The most distinctive feature of this site is a tryptophan, the only one in the target, exposed on a helix and surrounded by acidic side chains. A binder here has to satisfy two neighbours at once: a greasy aromatic surface and a ring of negative charge. The target is a carrier domain-containing protein from Cyanobacteriota, and the binder is a nanobody.

Target sequence: MKIQNQTTESNTNASSITTEDIQAWLVSYLAELLEISPEKIDVKVNFDRYGLDSSAAISLLSDLSVYIGCDIDPDSLYHYPTIERLTRYLGELEEITL
Starting nanobody sequence: QVQLQESGGGLVQAGGSLRLSCAASGSTSSILHAGWYRQAPGKQREFVAISKIIRTEYAGSVKGRFTISRDNAKNTVYLQMNSLEPEDTAVYYCNVQLSGDEYWGQGTQVTVSA

Structure prediction before any mutation:
Amino acid sequence: MKIQNQTTESNTNASSITTEDIQAWLVSYLAELLEISPEKIDVKVNFDRYGLDSSAAISLLSDLSVYIGCDIDPDSLYHYPTIERLTRYLGELEEITL
Amino acid sequence: QVQLQESGGGLVQAGGSLRLSCAASGSTSSILHAGWYRQAPGKQREFVAISKIIRTEYAGSVKGRFTISRDNAKNTVYLQMNSLEPEDTAVYYCNVQLSGDEYWGQGTQVTVSA
Repeated sequence: MKIQNQTTESNTNASSITTEDIQAWLVSYLAELLEISPEKIDVKVNFDRYGLDSSAAISLLSDLSVYIGCDIDPDSLYHYPTIERLTRYLGELEEITL
Repeated sequence: QVQLQESGGGLVQAGGSLRLSCAASGSTSSILHAGWYRQAPGKQREFVAISKIIRTEYAGSVKGRFTISRDNAKNTVYLQMNSLEPEDTAVYYCNVQLSGDEYWGQGTQVTVSA
């Protein structure tokens, strides 16, 4: 028996994910990856300033796509290089996809 | 108004097992971090286990005996407690982080008799 906590189809879960949820997730993820307090994460600072290399960026986007339940453009971190900007973009995308 | 429903506590003999559950309701947000803490009589509340986004961590005294897991679709976290010892007797509290806010359960009693 497996516990399923993800889907590739939108709107199949009982939960509705908000932009606040996405931002909280990204802050927590980066804090965990860097092993620092979430309070130390500034949503307006570029991911590369936190030392996020290509491998970590790919993992972050893969894990994030599982969390929100939809595919994410692999170029997203290039176009939206901060938590704040990525969150805003994904929040808009999530509203449209629903 | 987020509510945490803890269950699964009770009385068990040493060497036995219990499974604690903590279900979050009143929010559509998924659990980010979820954990268990415990407080024995006359002691401070102490860490037991936490399920973070990337990592899962255990207190040394329970490692290998307890397993934390979760079902994000149900916003529920579990603590499987095996090989219980009288020293595990405590009130167990669920702690979850939803959307950046932290919530605590009311606690469930676990009593392990010799």

The tryptophan is Trp25 of the target. Around it lie Asp21, Ala24, Ser28, Tyr29, Glu32 and Leu33 on helices, Tyr67 on another helical stretch, and Glu35 in a loop. The nanobody, numbered sequentially along the chain, reaches them with all three CDRs. Nothing here has been tested at the bench: the structures, like the effects on binding, are computed predictions. The parent sequence is at first the starting nanobody; a candidate replaces it only when its predicted effect is positive.

The first candidate carries p.Leu32Glu in CDR1. Leu32 of the parent sequence packs against the target's Ala24, Trp25 and Tyr67. The predicted effect is negative. The model finds no reliable placement for Glu32 of the binder, probably because a charged side chain is a poor substitute for a greasy one beside Trp25.

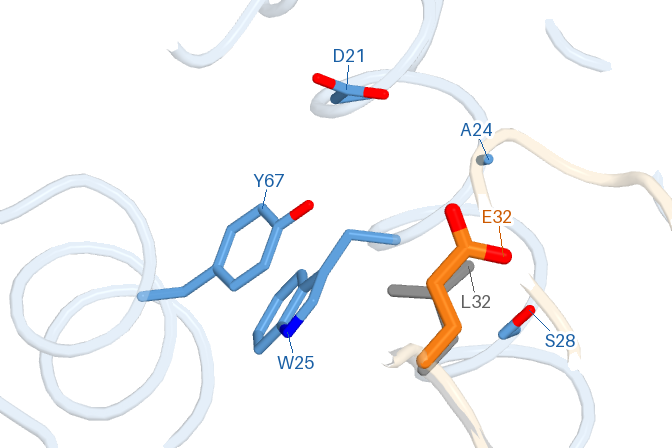
Close-up of p.Leu32Glu laid onto the parent pose, with the old side chain gray, the new one orange and target residues Asp21, Ala24, Trp25, Ser28 and Tyr67 blue. The close-ups each come from a single predicted structure, whose polar contacts are dashed; the discussion ignores those that don't recur across predictions.

Another candidate combines three CDR2 changes: p.Lys52Gly, p.Ile53Pro and p.Glu57Asp. Lys52 lies against the target's Glu32; Ile53 packs on Trp25, Ser28 and Tyr29, and its backbone hydrogen-bonds to Glu32; Glu57 has no steady contact. For this trio the predicted effect is negative, and none of the new residues is placed with confidence. Proline has no backbone N-H to offer and is rigid, which may disturb the loop, but the three changes are not separated.

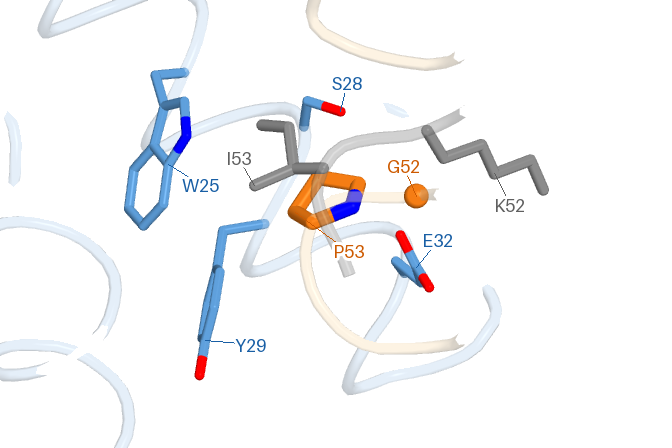
Close-up of p.Ile53Pro and p.Lys52Gly beside target residues Trp25, Ser28, Tyr29 and Glu32.

In p.Arg55Leu, the single change removes a CDR2 arginine with several roles. Its backbone hydrogen-bonds to the target's Glu32, its side chain hydrogen-bonds to the backbone of Glu32, and it forms a salt bridge with Glu35. The predicted effect is negative, with no trustworthy pose for Leu55. Leucine has no charge to pair with an acidic residue, which likely accounts for much of the loss.

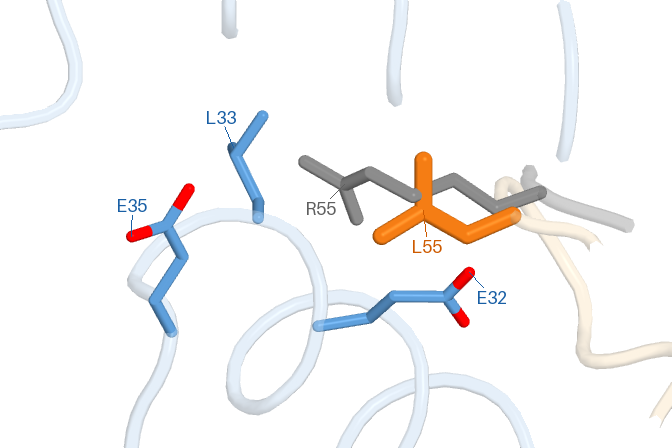
Close-up of p.Arg55Leu beside target residues Glu32, Leu33 and Glu35.

The candidate p.Ile54Lys tests the neighbouring position. Ile54 packs on the target's Tyr29, Glu32 and Leu33, while its backbone hydrogen-bonds to Glu32. Here too the predicted effect is negative, and the modelled position of Lys54 is unreliable. Acidic residues are near, but a charged lysine probably fits poorly where isoleucine meets Tyr29 and Leu33.

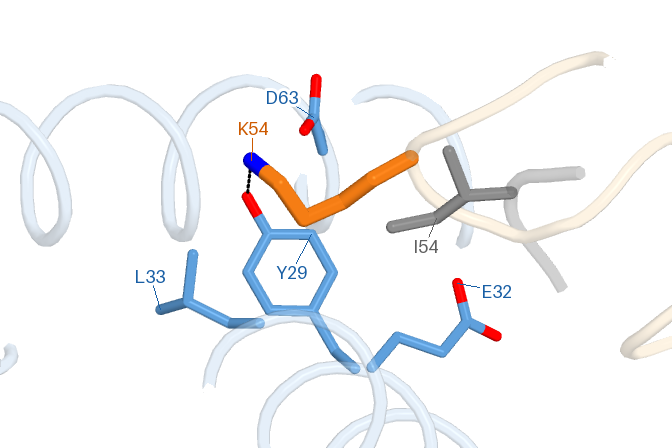
Close-up of p.Ile54Lys beside target residues Tyr29, Glu32, Leu33 and Asp63.

A further candidate joins p.Thr28Leu and p.Leu32Ser in CDR1 with p.Gly100Gln in CDR3. Thr28 only grazes the target's Ser15 and Ser16, Gly100 makes slight contact with Ala24, and Leu32 holds its place against Ala24, Trp25 and Tyr67. The predicted effect is negative, and the model settles on no dependable pose for any of the three. Serine at position 32 is small and polar, so lost greasy contact may contribute, though the other two changes could matter as well.

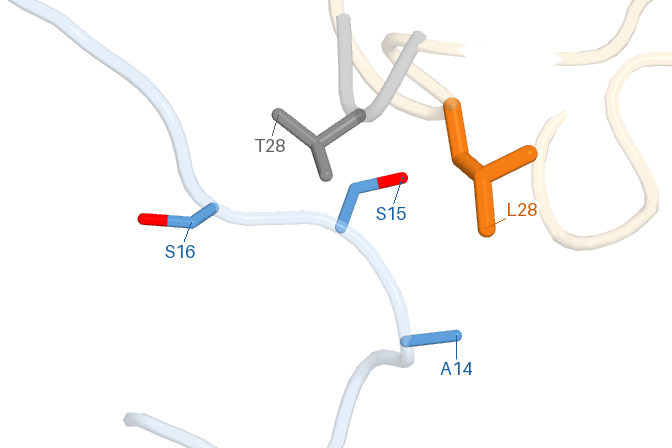
Close-up of p.Thr28Leu laid onto the parent pose, beside target residues Ala14, Ser15 and Ser16.

Next come p.Ser29Phe in CDR1 and p.Ile54Val in CDR2. Ser29 hydrogen-bonds to the target's Asp21; Ile54 covers Tyr29, Glu32 and Leu33. Together their predicted effect is negative, again without a confident pose. Phenylalanine's side chain cannot hydrogen-bond to Asp21, a plausible cost, while valine is only slightly smaller than isoleucine; the pair leaves their shares unresolved.

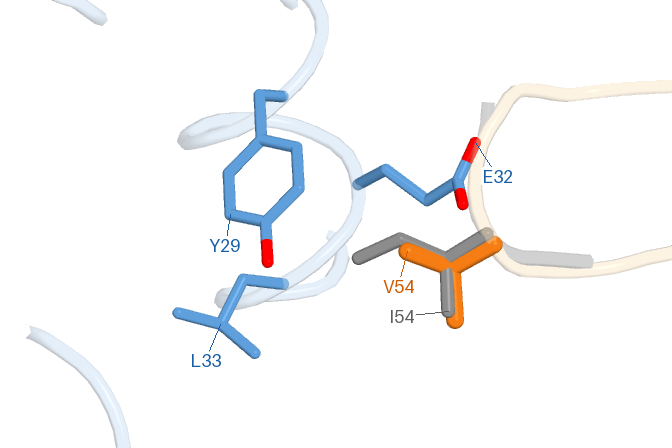
Close-up of p.Ile54Val laid onto the parent pose, beside target residues Tyr29, Glu32 and Leu33.

The candidate with p.Thr28Pro, p.Ile54Thr and p.Arg55Glu alters one marginal contact and two substantial ones: Thr28 brushes Ser15 and Ser16, Ile54 packs on Tyr29, Glu32 and Leu33, and Arg55 engages Glu32 and Glu35. The predicted effect is negative, and the new side chains have no settled placement. Reversing the charge at position 55 puts a glutamate near the target's own glutamates, where repulsion is likely, although the other changes may add to the loss.

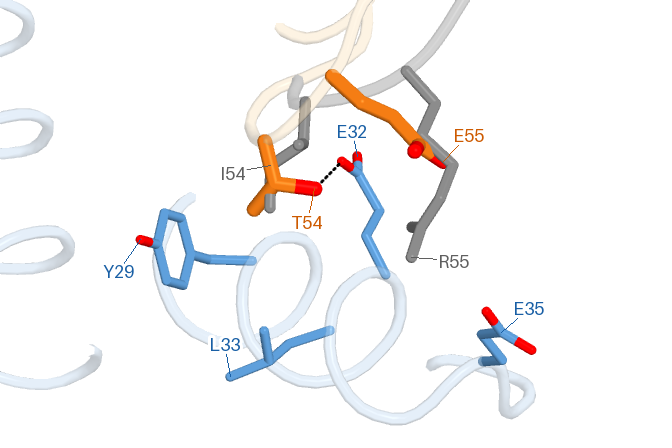
Close-up of p.Ile54Thr and p.Arg55Glu beside target residues Tyr29, Glu32, Leu33 and Glu35.

Now p.Arg55Leu is paired with p.Ser99Asp in CDR3. Arg55 has the roles already described, and Ser99 hydrogen-bonds to the target's Asp21. The predicted effect is negative, with neither new residue confidently posed. Since p.Arg55Leu alone is also predicted to be negative, the pair says little about Asp99, though an aspartate facing Asp21 would be expected to meet like charge.

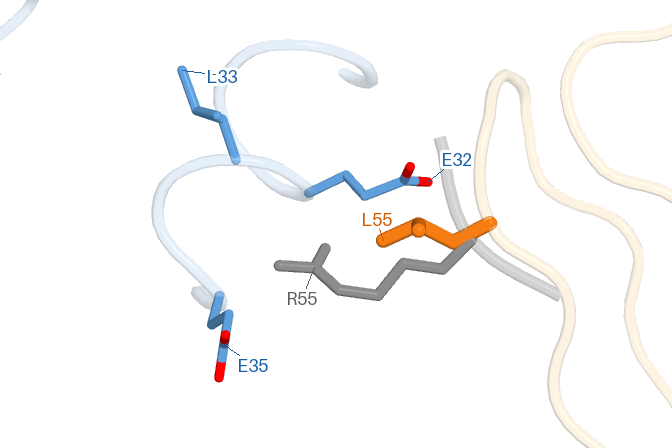
Close-up of p.Arg55Leu laid onto the parent pose, beside target residues Glu32, Leu33 and Glu35.

The candidate p.Ile53Leu with p.Gly100Ala makes two conservative changes. Ile53 sits over the target's Trp25, Ser28 and Tyr29 with its backbone bonded to Glu32; Gly100 lightly touches Ala24. The predicted effect is positive, so both changes enter the parent sequence. Leu53 keeps the same partners and the backbone hydrogen bond, and Ala100 still makes only slight contact with Ala24. The contacts therefore do not explain the gain, nor show which change brings it.

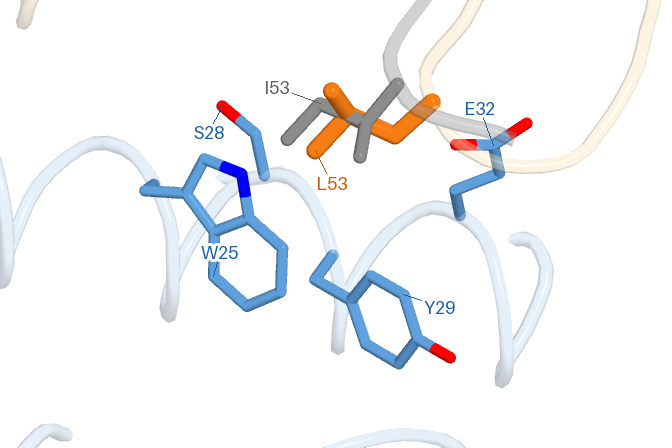
Close-up of p.Ile53Leu beside target residues Trp25, Ser28, Tyr29 and Glu32.

On this parent sequence, a candidate brings in p.Leu32Gln, p.Leu53Gly and p.Arg55Tyr. Leu32 now packs on the target's Ala24 and Trp25, Leu53 on Trp25, Ser28 and Tyr29, and Arg55 hydrogen-bonds to Glu32 through both backbone and side chain. The predicted effect is strongly negative, and no reliable pose emerges. Two greasy side chains near Trp25 disappear together, which may explain the size of the drop, but the loss of Arg55 is mixed in.

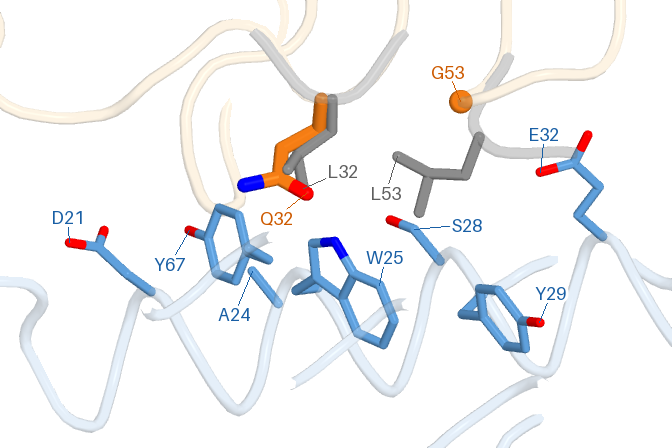
Close-up of p.Leu53Gly and p.Leu32Gln laid onto the parent pose, beside target residues Asp21, Ala24, Trp25, Ser28, Tyr29, Glu32 and Tyr67.

The changes p.Ser29Asp and p.Ser99Asn meet at one target residue, since both serines hydrogen-bond to Asp21. The predicted effect is strongly negative, and the model is unsure where either new side chain goes. An aspartate at position 29 probably repels Asp21; the part played by Asn99 is not isolated.

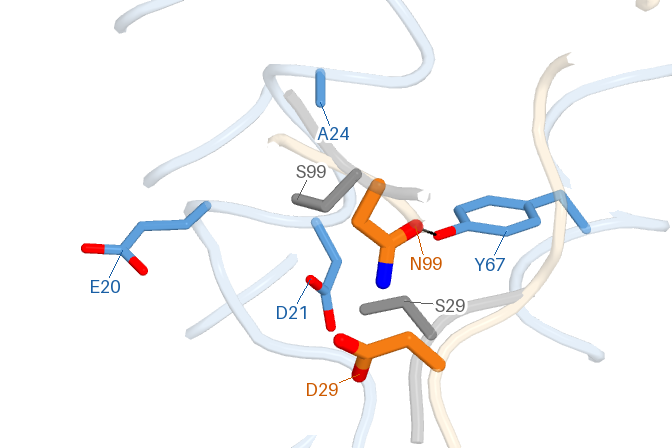
Close-up of p.Ser99Asn and p.Ser29Asp beside target residues Glu20, Asp21, Ala24 and Tyr67.

Another triple candidate holds p.Leu53Tyr, p.Arg55His and p.Ser99Pro. These replace the leucine over Trp25, Ser28 and Tyr29, the arginine bonded to Glu32, and the serine bonded to Asp21. The predicted effect is strongly negative, with no confident placement for the replacements. Proline lacks the hydroxyl that serine offers Asp21, one likely cost among three changes that cannot be told apart.

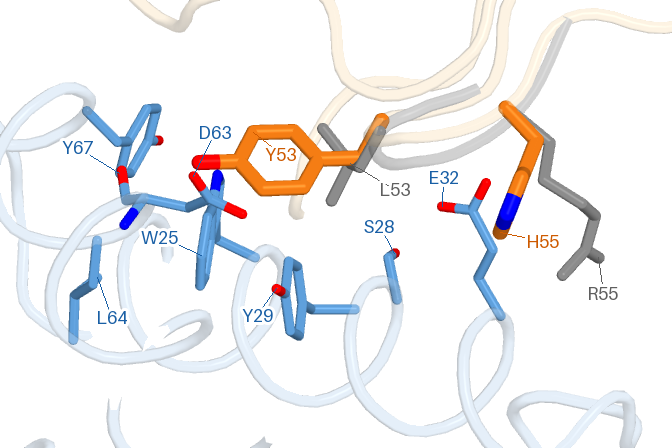
Close-up of p.Leu53Tyr and p.Arg55His laid onto the parent pose, beside target residues Trp25, Ser28, Tyr29, Glu32, Asp63, Leu64 and Tyr67.

The candidate p.Ser29Lys, p.His33Tyr and p.Lys52Gly shifts where the positive charge sits. Ser29 hydrogen-bonds to Asp21, His33 grazes Ser28 and Glu32, and Lys52 packs on Glu32. The predicted effect is strongly positive, and all three changes join the parent sequence. Lys29 packs on Asp21 and forms a salt bridge with it, while Tyr33 has no steady contact and Gly52 only skims Glu32. The new charge pairing is the likeliest contributor, though the three are not tested separately.

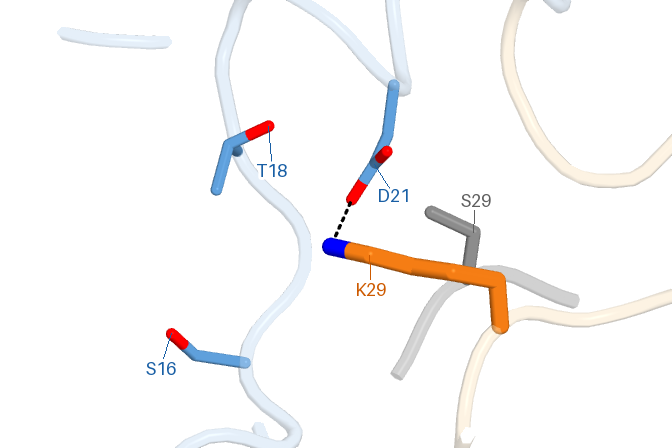
Close-up of p.Ser29Lys beside target residues Ser16, Thr18 and Asp21.

With p.Gly52Arg and p.Asp101Ser, a candidate puts positive charge back at position 52. Gly52 barely reaches the target's Glu32, and Asp101 has no steady contact. The predicted effect is negative, even though Arg52 packs on Glu32 and forms a salt bridge with it. Ser101 remains without a steady partner, and the binder's Gln97 loses a hydrogen bond to Ser28. The contacts give no clear reason; a visible salt bridge is evidently no guarantee of a better prediction.

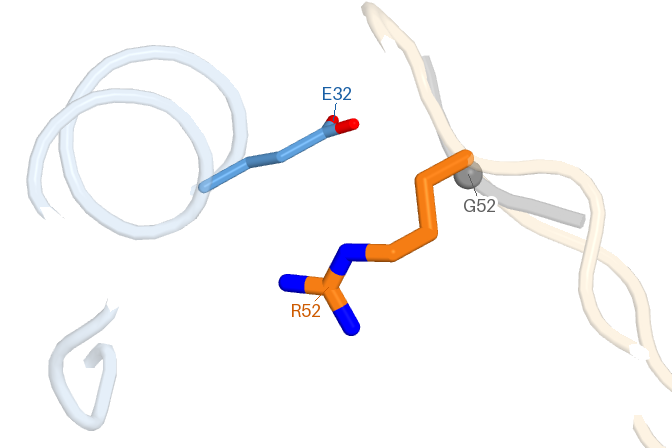
Close-up of p.Gly52Arg beside target residue Glu32.

The single change p.Leu53Met returns to the residue over Trp25, Ser28 and Tyr29, whose backbone bonds to Glu32. The predicted effect is positive, and Met53 enters the parent sequence. It keeps all of these contacts, yet Leu32 no longer packs on Ala24 and Gln97 loses its bond to Ser28. Methionine's flexible, nonpolar side chain may suit the aromatic surface, but the listed contacts do not show why it gains.

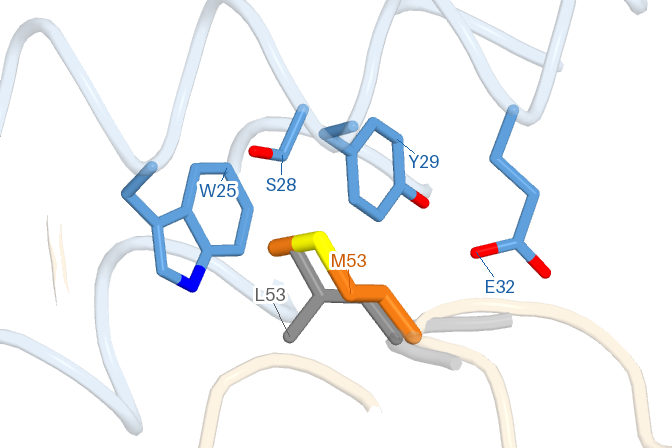
Close-up of p.Leu53Met beside target residues Trp25, Ser28, Tyr29 and Glu32.

Last, p.Gly52Asp, p.Met53Gln and p.Ser99Thr are combined. Gly52 skims Glu32, Met53 covers Trp25, Ser28 and Tyr29, and Ser99 hydrogen-bonds to Asp21. The predicted effect is strongly negative, and no pose is dependable. Asp52 would probably face like charge from Glu32, but the polar Gln53 and the altered Thr99 may contribute too.

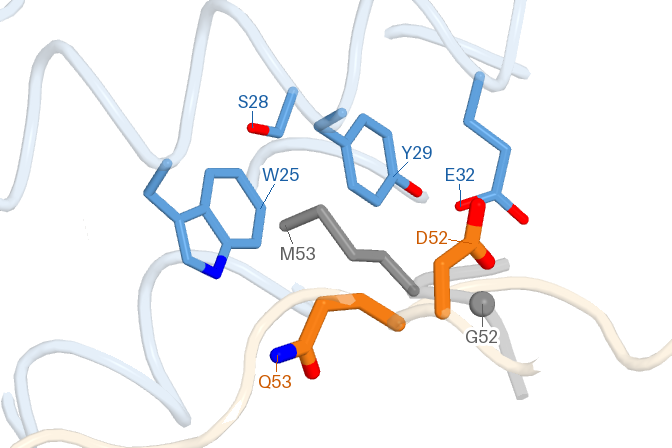
Close-up of p.Met53Gln and p.Gly52Asp laid onto the parent pose, beside target residues Trp25, Ser28, Tyr29 and Glu32.

The overall best is thus the parent sequence with Met53. Relative to the starting nanobody it carries p.Ser29Lys, p.His33Tyr, p.Lys52Gly, p.Ile53Met and p.Gly100Ala, and their combined predicted effect is strongly positive.

Final nanobody sequence: QVQLQESGGGLVQAGGSLRLSCAASGSTKSILYAGWYRQAPGKQREFVAISGMIRTEYAGSVKGRFTISRDNAKNTVYLQMNSLEPEDTAVYYCNVQLSADEYWGQGTQVTVSA

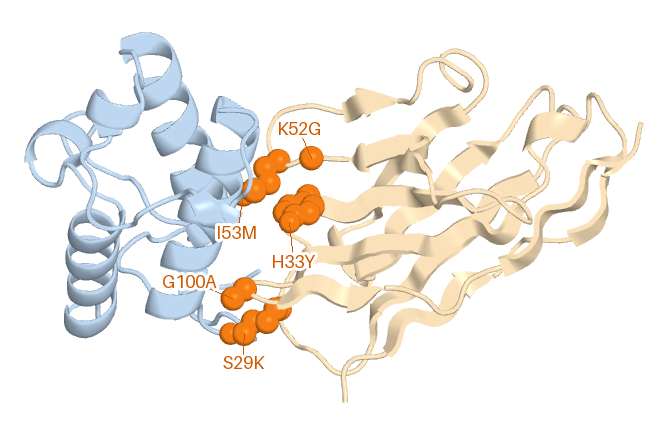
The whole final complex, with the target pale blue, the nanobody pale orange and the side chains that differ from the start shown as orange spheres.

In short, the predictions favor a nonpolar centre flanked by well-placed positive charge. Over Trp25, Ser28 and Tyr29, position 53 wants a flexible greasy side chain: methionine is predicted to improve on leucine, while proline, glycine, tyrosine and glutamine appear only in candidates with negative effects. Leucine is favored at position 32, where glutamate alone is unfavorable and the combinations with serine or glutamine also fare poorly. Isoleucine is the safest choice at position 54, against Tyr29 and Leu33; lysine fails there alone, valine and threonine only in company.

For the acidic rim, arginine at position 55 is best kept for Glu32 and Glu35, since no replacement tried is predicted to help and leucine is unfavorable by itself. Lysine at position 29 looks well matched to Asp21, whereas aspartate there is best avoided. Serine at position 99 also serves Asp21, and every candidate that replaces it does worse, though never as a lone change. Position 52 can be glycine in the final context; adding charge there, of either sign, has not helped in the combinations tried.